The target was a flavoprotein domain-containing protein from Neoptera.

Target sequence: MPHVLIACSASVAAIKIPDIISQLVQKNICATLVVTEASKHFLDVDKIRNDFKIDVYTDQNEWDAWKTRGDPVLHIELSKKADLLVLAPLSANTMAKVSTGICDNLLTCIVRAWNVSKPVLFCPSMNTQMWNHPVTKDQVDKLASWGYYLIPPIVKTLMCGDHGIGAMAEVETIVNQILEKLNN

Starting nanobody (both chains numbered sequentially, without an antibody numbering scheme): QVQLQESGGGSVQPGGSLTLSCAASGYTEGIIRSGWFRQAPGKENEGVAAIRRASGSATYADSVKGRFTISRDNAKDTVYLRMNSLKPEDTAIYYCASIAMSPSGRDATSYWGQGTQVTVSS

Every verdict on binding here came from computed structures and predictions about their interfaces, not from measurement.

## Step 1: Asp107

Glutamate in place of the nanobody's Asp107 made a poorer predicted binder. This CDR3 aspartate had formed a salt bridge with the target's Lys80, and after the swap the model could not place the nanobody reliably. The charge was unchanged, so the longer side chain may have fitted the site less well. The starting design remained the current lead.

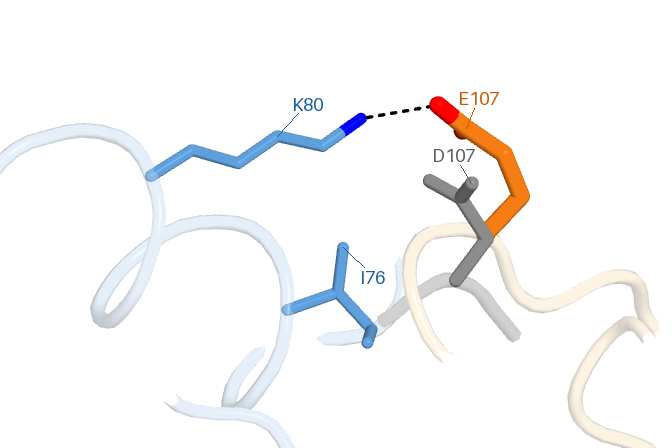
Glutamate in place of Asp107, with the old side chain gray, the new one orange and the target's Ile76 and Lys80 blue. Dashes in these pictures mark polar contacts in a single prediction; a bond that most other predictions lack is treated as absent in the text.

## Step 2: Ser34 and Arg106

With methionine in place of Ser34 in CDR1 and glutamine in place of Arg106 in CDR3, the nanobody was a poorer predicted binder. Ser34 had only grazed the target's Trp66, while Arg106 had hydrogen-bonded to the target's Asn115. The variant had no dependable pose, and neither swap could be blamed individually. The pair was dropped.

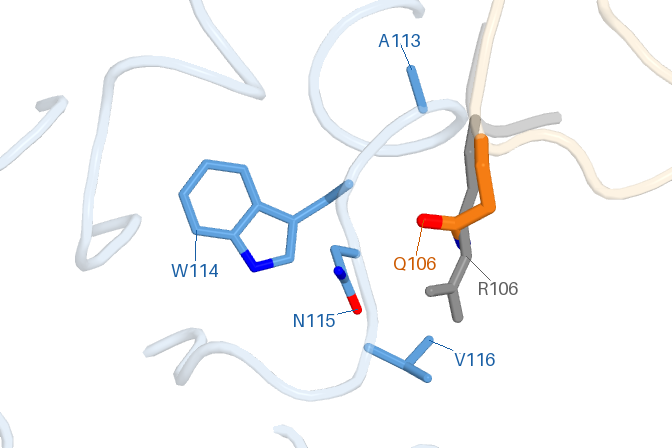
Glutamine in place of Arg106, shown with the target's Ala113, Trp114, Asn115 and Val116.

## Step 3: Ala108

Tyrosine in place of Ala108 gave a poorer predicted binder and was not kept. This CDR3 alanine had rested against the target's Val73 and Ile76. With tyrosine, the docking became uncertain. A likely reading was that this hydrophobic spot had room for a methyl group but not for an aromatic ring.

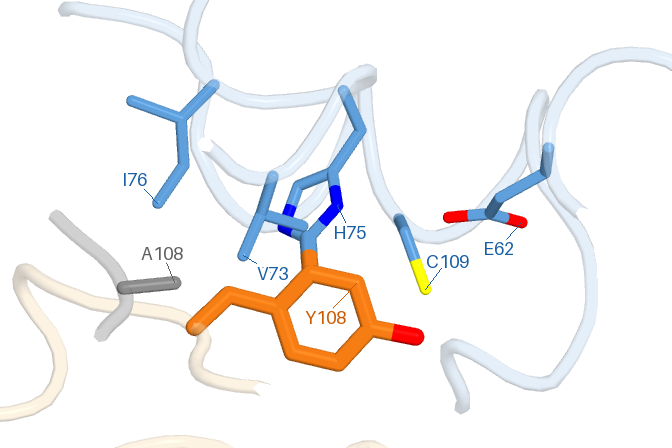
Tyrosine in place of Ala108, with target residues including Val73, His75 and Ile76.

## Step 4: Arg52 and Ile99

Serine in place of Arg52, together with leucine in place of Ile99, produced a poorer predicted binder. From CDR2, Arg52 had made a salt bridge to the target's Glu62, hydrogen-bonded to its Asp104 backbone and lain against its Asp104 and Asn105. In CDR3, Ile99 had packed against the target's Trp66 and Val73.

No trustworthy complex emerged. Lost bulk at 52, altered branching at 99 or both could have been responsible, and both swaps were discarded.

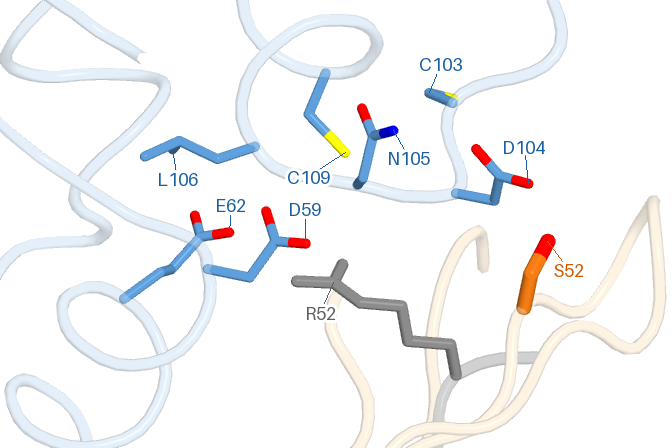
Serine in place of Arg52, with target residues including Glu62, Asp104 and Asn105.

## Step 5: Ser98

The variant with threonine in place of Ser98 was a poorer predicted binder, so serine stayed. This CDR3 residue had made only glancing contact with the target's Trp66, yet one added methyl group left the binding mode unresolved. So faint a contact did not explain the result.

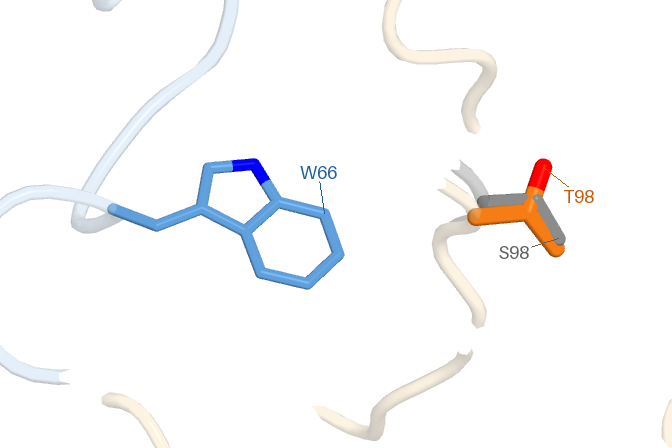
Threonine in place of Ser98, shown with the target's Trp66.

## Step 6: Ile99

Putting methionine in place of Ile99 yielded a poorer predicted binder. Isoleucine had sat against the target's Trp66 and Val73, whereas the methionine variant could not be docked with confidence. Both side chains are hydrophobic, which suggested that isoleucine's compact, branched shape mattered too. Isoleucine was retained.

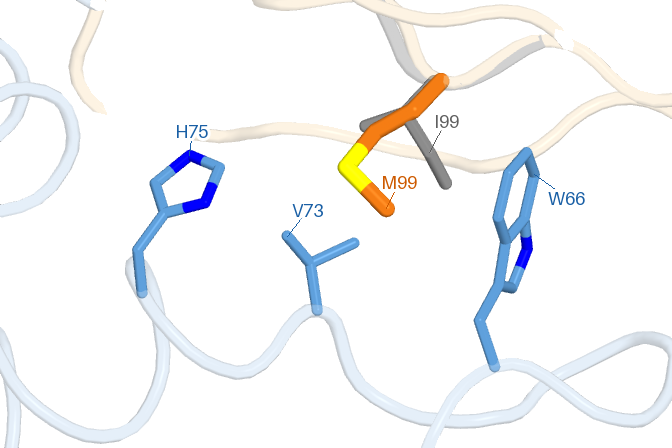
Methionine in place of Ile99, with the target's Trp66, Val73 and His75.

## Step 7: Ser55

Lysine in place of Ser55 left the nanobody a poorer predicted binder and was rejected. The CDR2 serine had just brushed the target's Asp104. A positive charge might have been expected to suit that acidic neighbor, but the variant had no reliable pose in which to show a salt bridge. The contacts gave no clear cause.

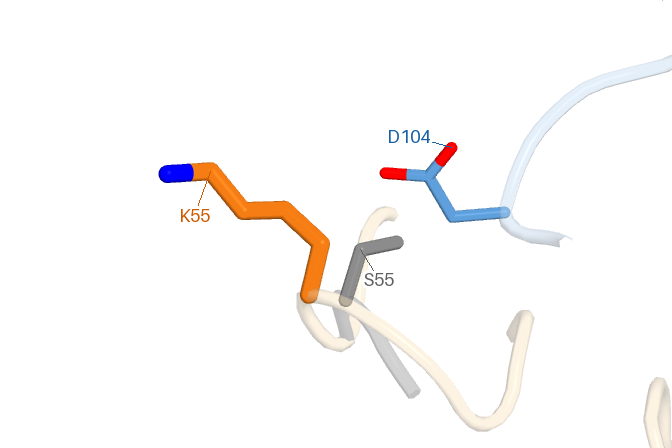
Lysine in place of Ser55, laid onto the earlier design's pose, with the target's Asp104.

## Step 8: Ile32 and Ser55

Combining threonine in place of Ile32 with aspartate in place of Ser55 resulted in a poorer predicted binder. Ile32, in CDR1, had lightly touched the target's His75, Cys103 and Cys109, and Ser55 had skimmed its Asp104. The new complex was too uncertain to read.

Neither charge had now helped at 55, perhaps because a small neutral residue fitted best, although the swap at 32 clouded that inference. Neither swap was kept.

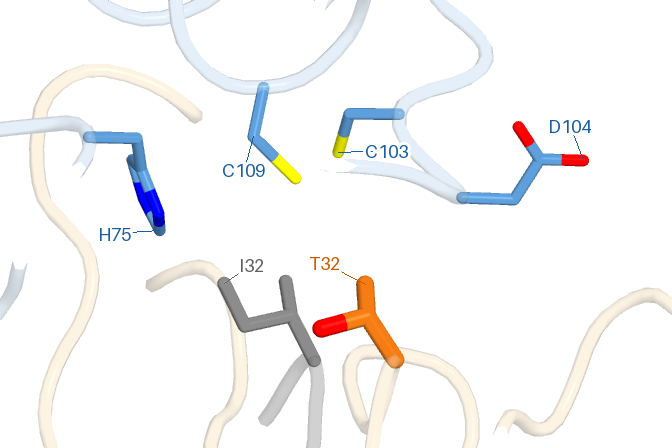
Threonine in place of Ile32, with the target's His75, Cys103, Asp104 and Cys109.

## Step 9: Thr109 and Ser110

Phenylalanine in place of Thr109 and threonine in place of Ser110, both in CDR3, added up to a poorer predicted binder. Thr109 had no consistent contact with the target, and Ser110 only a marginal one with its Trp66. Those contacts could not explain why the variant's placement became unreliable. The current lead was unchanged.

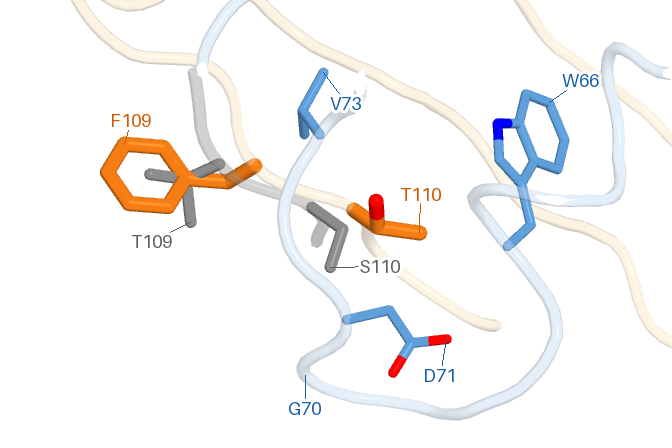
Phenylalanine in place of Thr109 and threonine in place of Ser110, with the target's Trp66, Gly70, Asp71 and Val73.

## Step 10: Arg52

With lysine in place of Arg52, the design was a poorer predicted binder. Arginine had engaged the target's Glu62, Asp104 and Asn105, while lysine gave no convincing pose. Positive charge alone was evidently not enough. Arginine's broad, flat end may have offered packing and hydrogen-bond geometry that lysine lacked, and it stayed in the current lead.

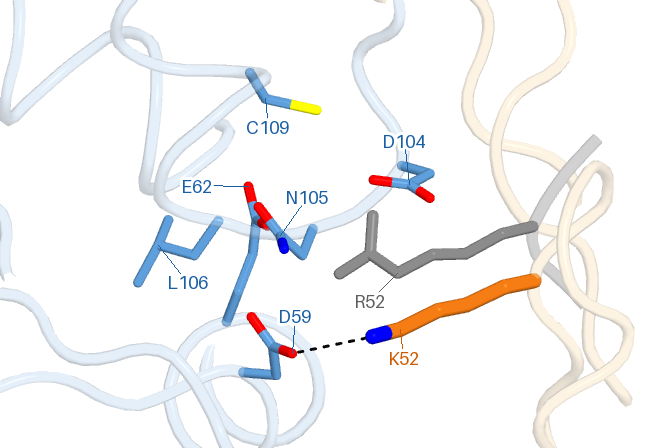
Lysine in place of Arg52, with target residues including Glu62, Asp104 and Asn105.

## Step 11: Thr59

Glycine in place of Thr59 gave about as good a predicted binder as the current lead. The CDR2 threonine had leaned on the target's Trp63, and glycine made no steady contact. Elsewhere, the nanobody's Asn45 lost its hydrogen bond to the target's Lys67 backbone, and its Met101 came away from the target's Ala113. These contacts seemed dispensable here, but the swap brought no gain and was not adopted.

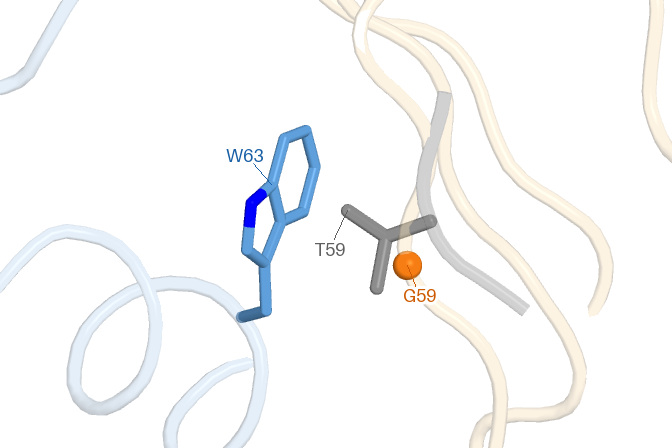
Glycine in place of Thr59, shown with the target's Trp63.

## Step 12: Arg52 and Arg106

Tryptophan in place of Arg52, paired with glutamine in place of Arg106, made a far better predicted binder. Trp52 gave up arginine's salt bridge with the target's Glu62 but kept the hydrogen bond to its Asp104 backbone. Its packing spread from the target's Asp104 and Asn105 to Cys103 and Cys109 as well. Gln106 rested against the target's Asn115, where arginine had made a hydrogen bond.

The nanobody's Arg33 also lost its salt bridge and packing with the target's Glu62, while framework residue Trp112 gained contact with the target's Lys67.

Tryptophan's large, flat ring can cover nonpolar cysteine side chains and still donate a hydrogen bond, which plausibly outweighed the lost salt bridges. This step alone could not divide the credit between the swaps. Both went into the new current lead.

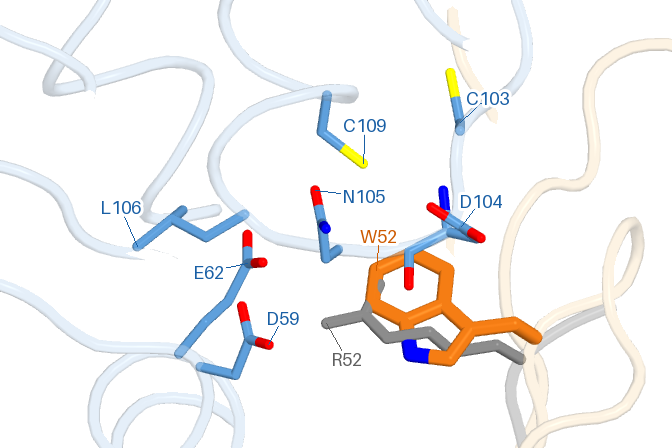
Tryptophan in place of Arg52, with target residues including Glu62, Cys103, Asp104, Asn105 and Cys109.

## Step 13: Thr59 and Ile99

Lysine in place of Thr59 plus valine in place of Ile99 made for a far poorer predicted binder. The original residues had packed against the target's Trp63 and its Trp66 and Val73, respectively, and the variant lacked any credible pose. Valine may have been too short, or lysine too long and charged beside Trp63. The two effects could not be separated, and the pair was set aside.

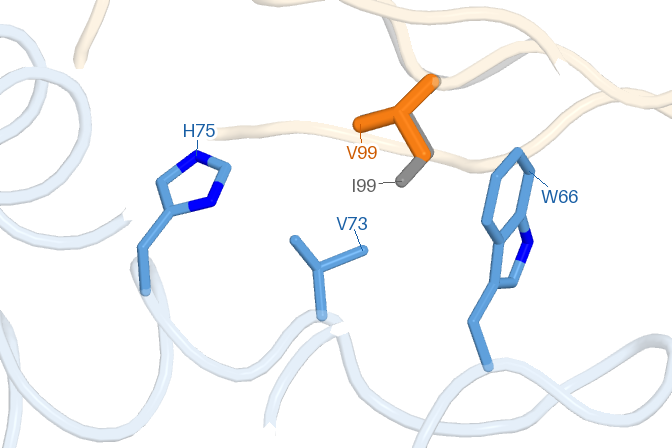
Valine in place of Ile99, with the target's Trp66, Val73 and His75.

## Step 14: Ser34

Methionine in place of Ser34, this time on its own, gave a better predicted binder and became part of the current lead. Like serine, methionine only grazed the target's Trp66, so the contacts did not explain the gain. Improved packing within the nanobody was one possibility.

This design differed from the poorer variant of step 2 only in having tryptophan rather than arginine at 52. That isolated Trp52 as the decisive difference when Met34 and Gln106 were present.

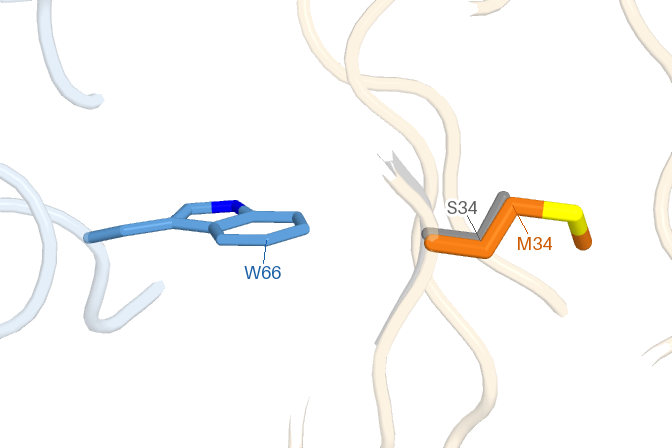
Methionine in place of Ser34, shown with the target's Trp66.

## Step 15: Gly105

Leucine in place of Gly105 turned the current lead into a far poorer predicted binder. The CDR3 glycine had been in slight contact with the target's Arg112 and Ala113. Leucine packed against that arginine, but the nanobody's Met101 lost its contact with the target's His75. The added bulk, or the loss of glycine's backbone freedom, may have shifted the loop. Glycine was kept.

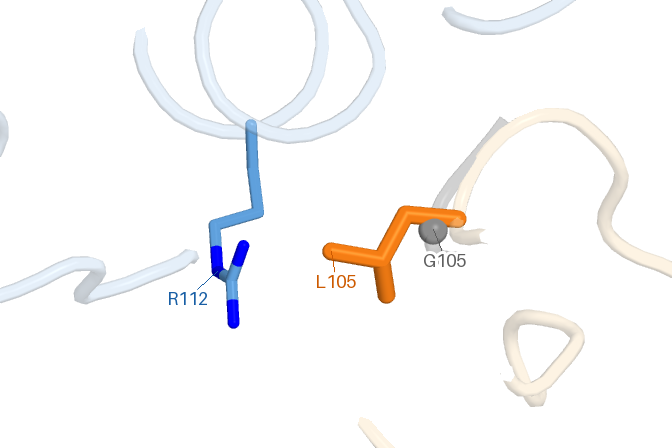
Leucine in place of Gly105, shown with the target's Arg112.

## Step 16: Arg33

With threonine in place of Arg33, the nanobody was a far poorer predicted binder. Although no longer paired with the target's Glu62, this CDR1 arginine had been lying against the target's Trp66. Threonine left the model unable to settle on a pose, possibly because it was too short to cover that ring. The swap was rejected.

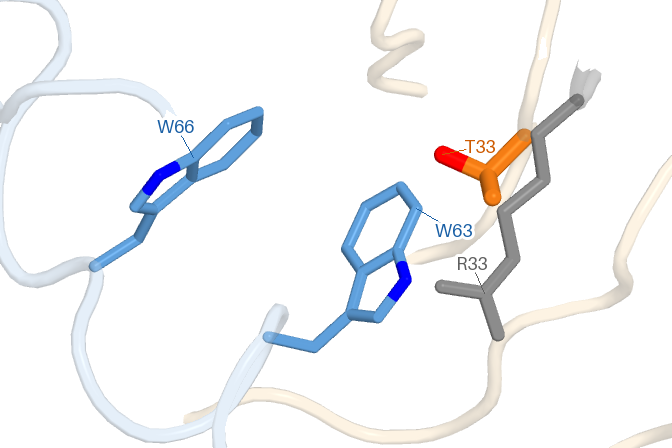
Threonine in place of Arg33, with the target's Trp63 and Trp66.

## The design and its target

The best design overall came from step 14 and carried methionine in place of Ser34, tryptophan in place of Arg52 and glutamine in place of Arg106. It was a far better predicted binder than the start, with a confidently modelled interface.

Final sequence: QVQLQESGGGSVQPGGSLTLSCAASGYTEGIIRMGWFRQAPGKENEGVAAIWRASGSATYADSVKGRFTISRDNAKDTVYLRMNSLKPEDTAIYYCASIAMSPSGQDATSYWGQGTQVTVSS

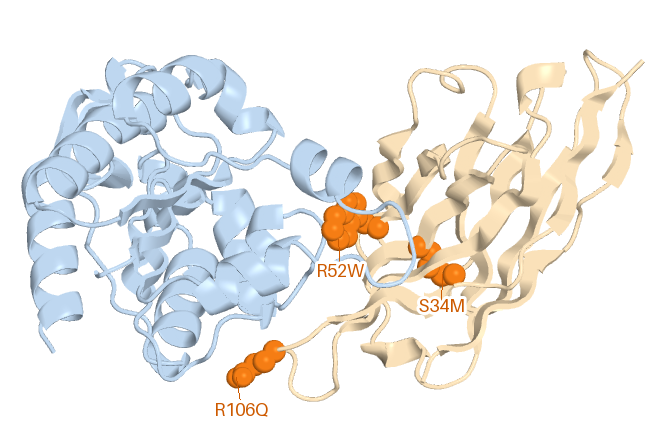
The whole final complex, with the target pale blue, the nanobody pale orange and the side chains that differ from the start as orange spheres.

The predictions favored a large aromatic hydrogen-bond donor, tryptophan, at nanobody position 52, covering the target's Cys103, Asp104, Asn105 and Cys109. Salt bridges to the target's Glu62 were not required. The target's Trp66 was surrounded by the nanobody's Arg33, Phe37, Ala97 and Ile99, with long arginine preferred at 33 and branched isoleucine at 99. Methionine was preferred to serine at 34.

In CDR3, the predictions favored short, acidic Asp107 opposite the target's Lys80, small Ala108 against its Val73 and Ile76, and glycine at 105. The nanobody's hydrophobic Met101 lay against the target's His75, Ile76 and Ala113, while framework residues Asn45, Trp112 and Gly113 held the target's Lys67 to Arg69 stretch, though none of these four was varied.

The swaps to avoid, by these predictions, were lysine at nanobody positions 52 or 55, threonine at 33 or 98, methionine at 99, and larger side chains at 105, 107 or 108.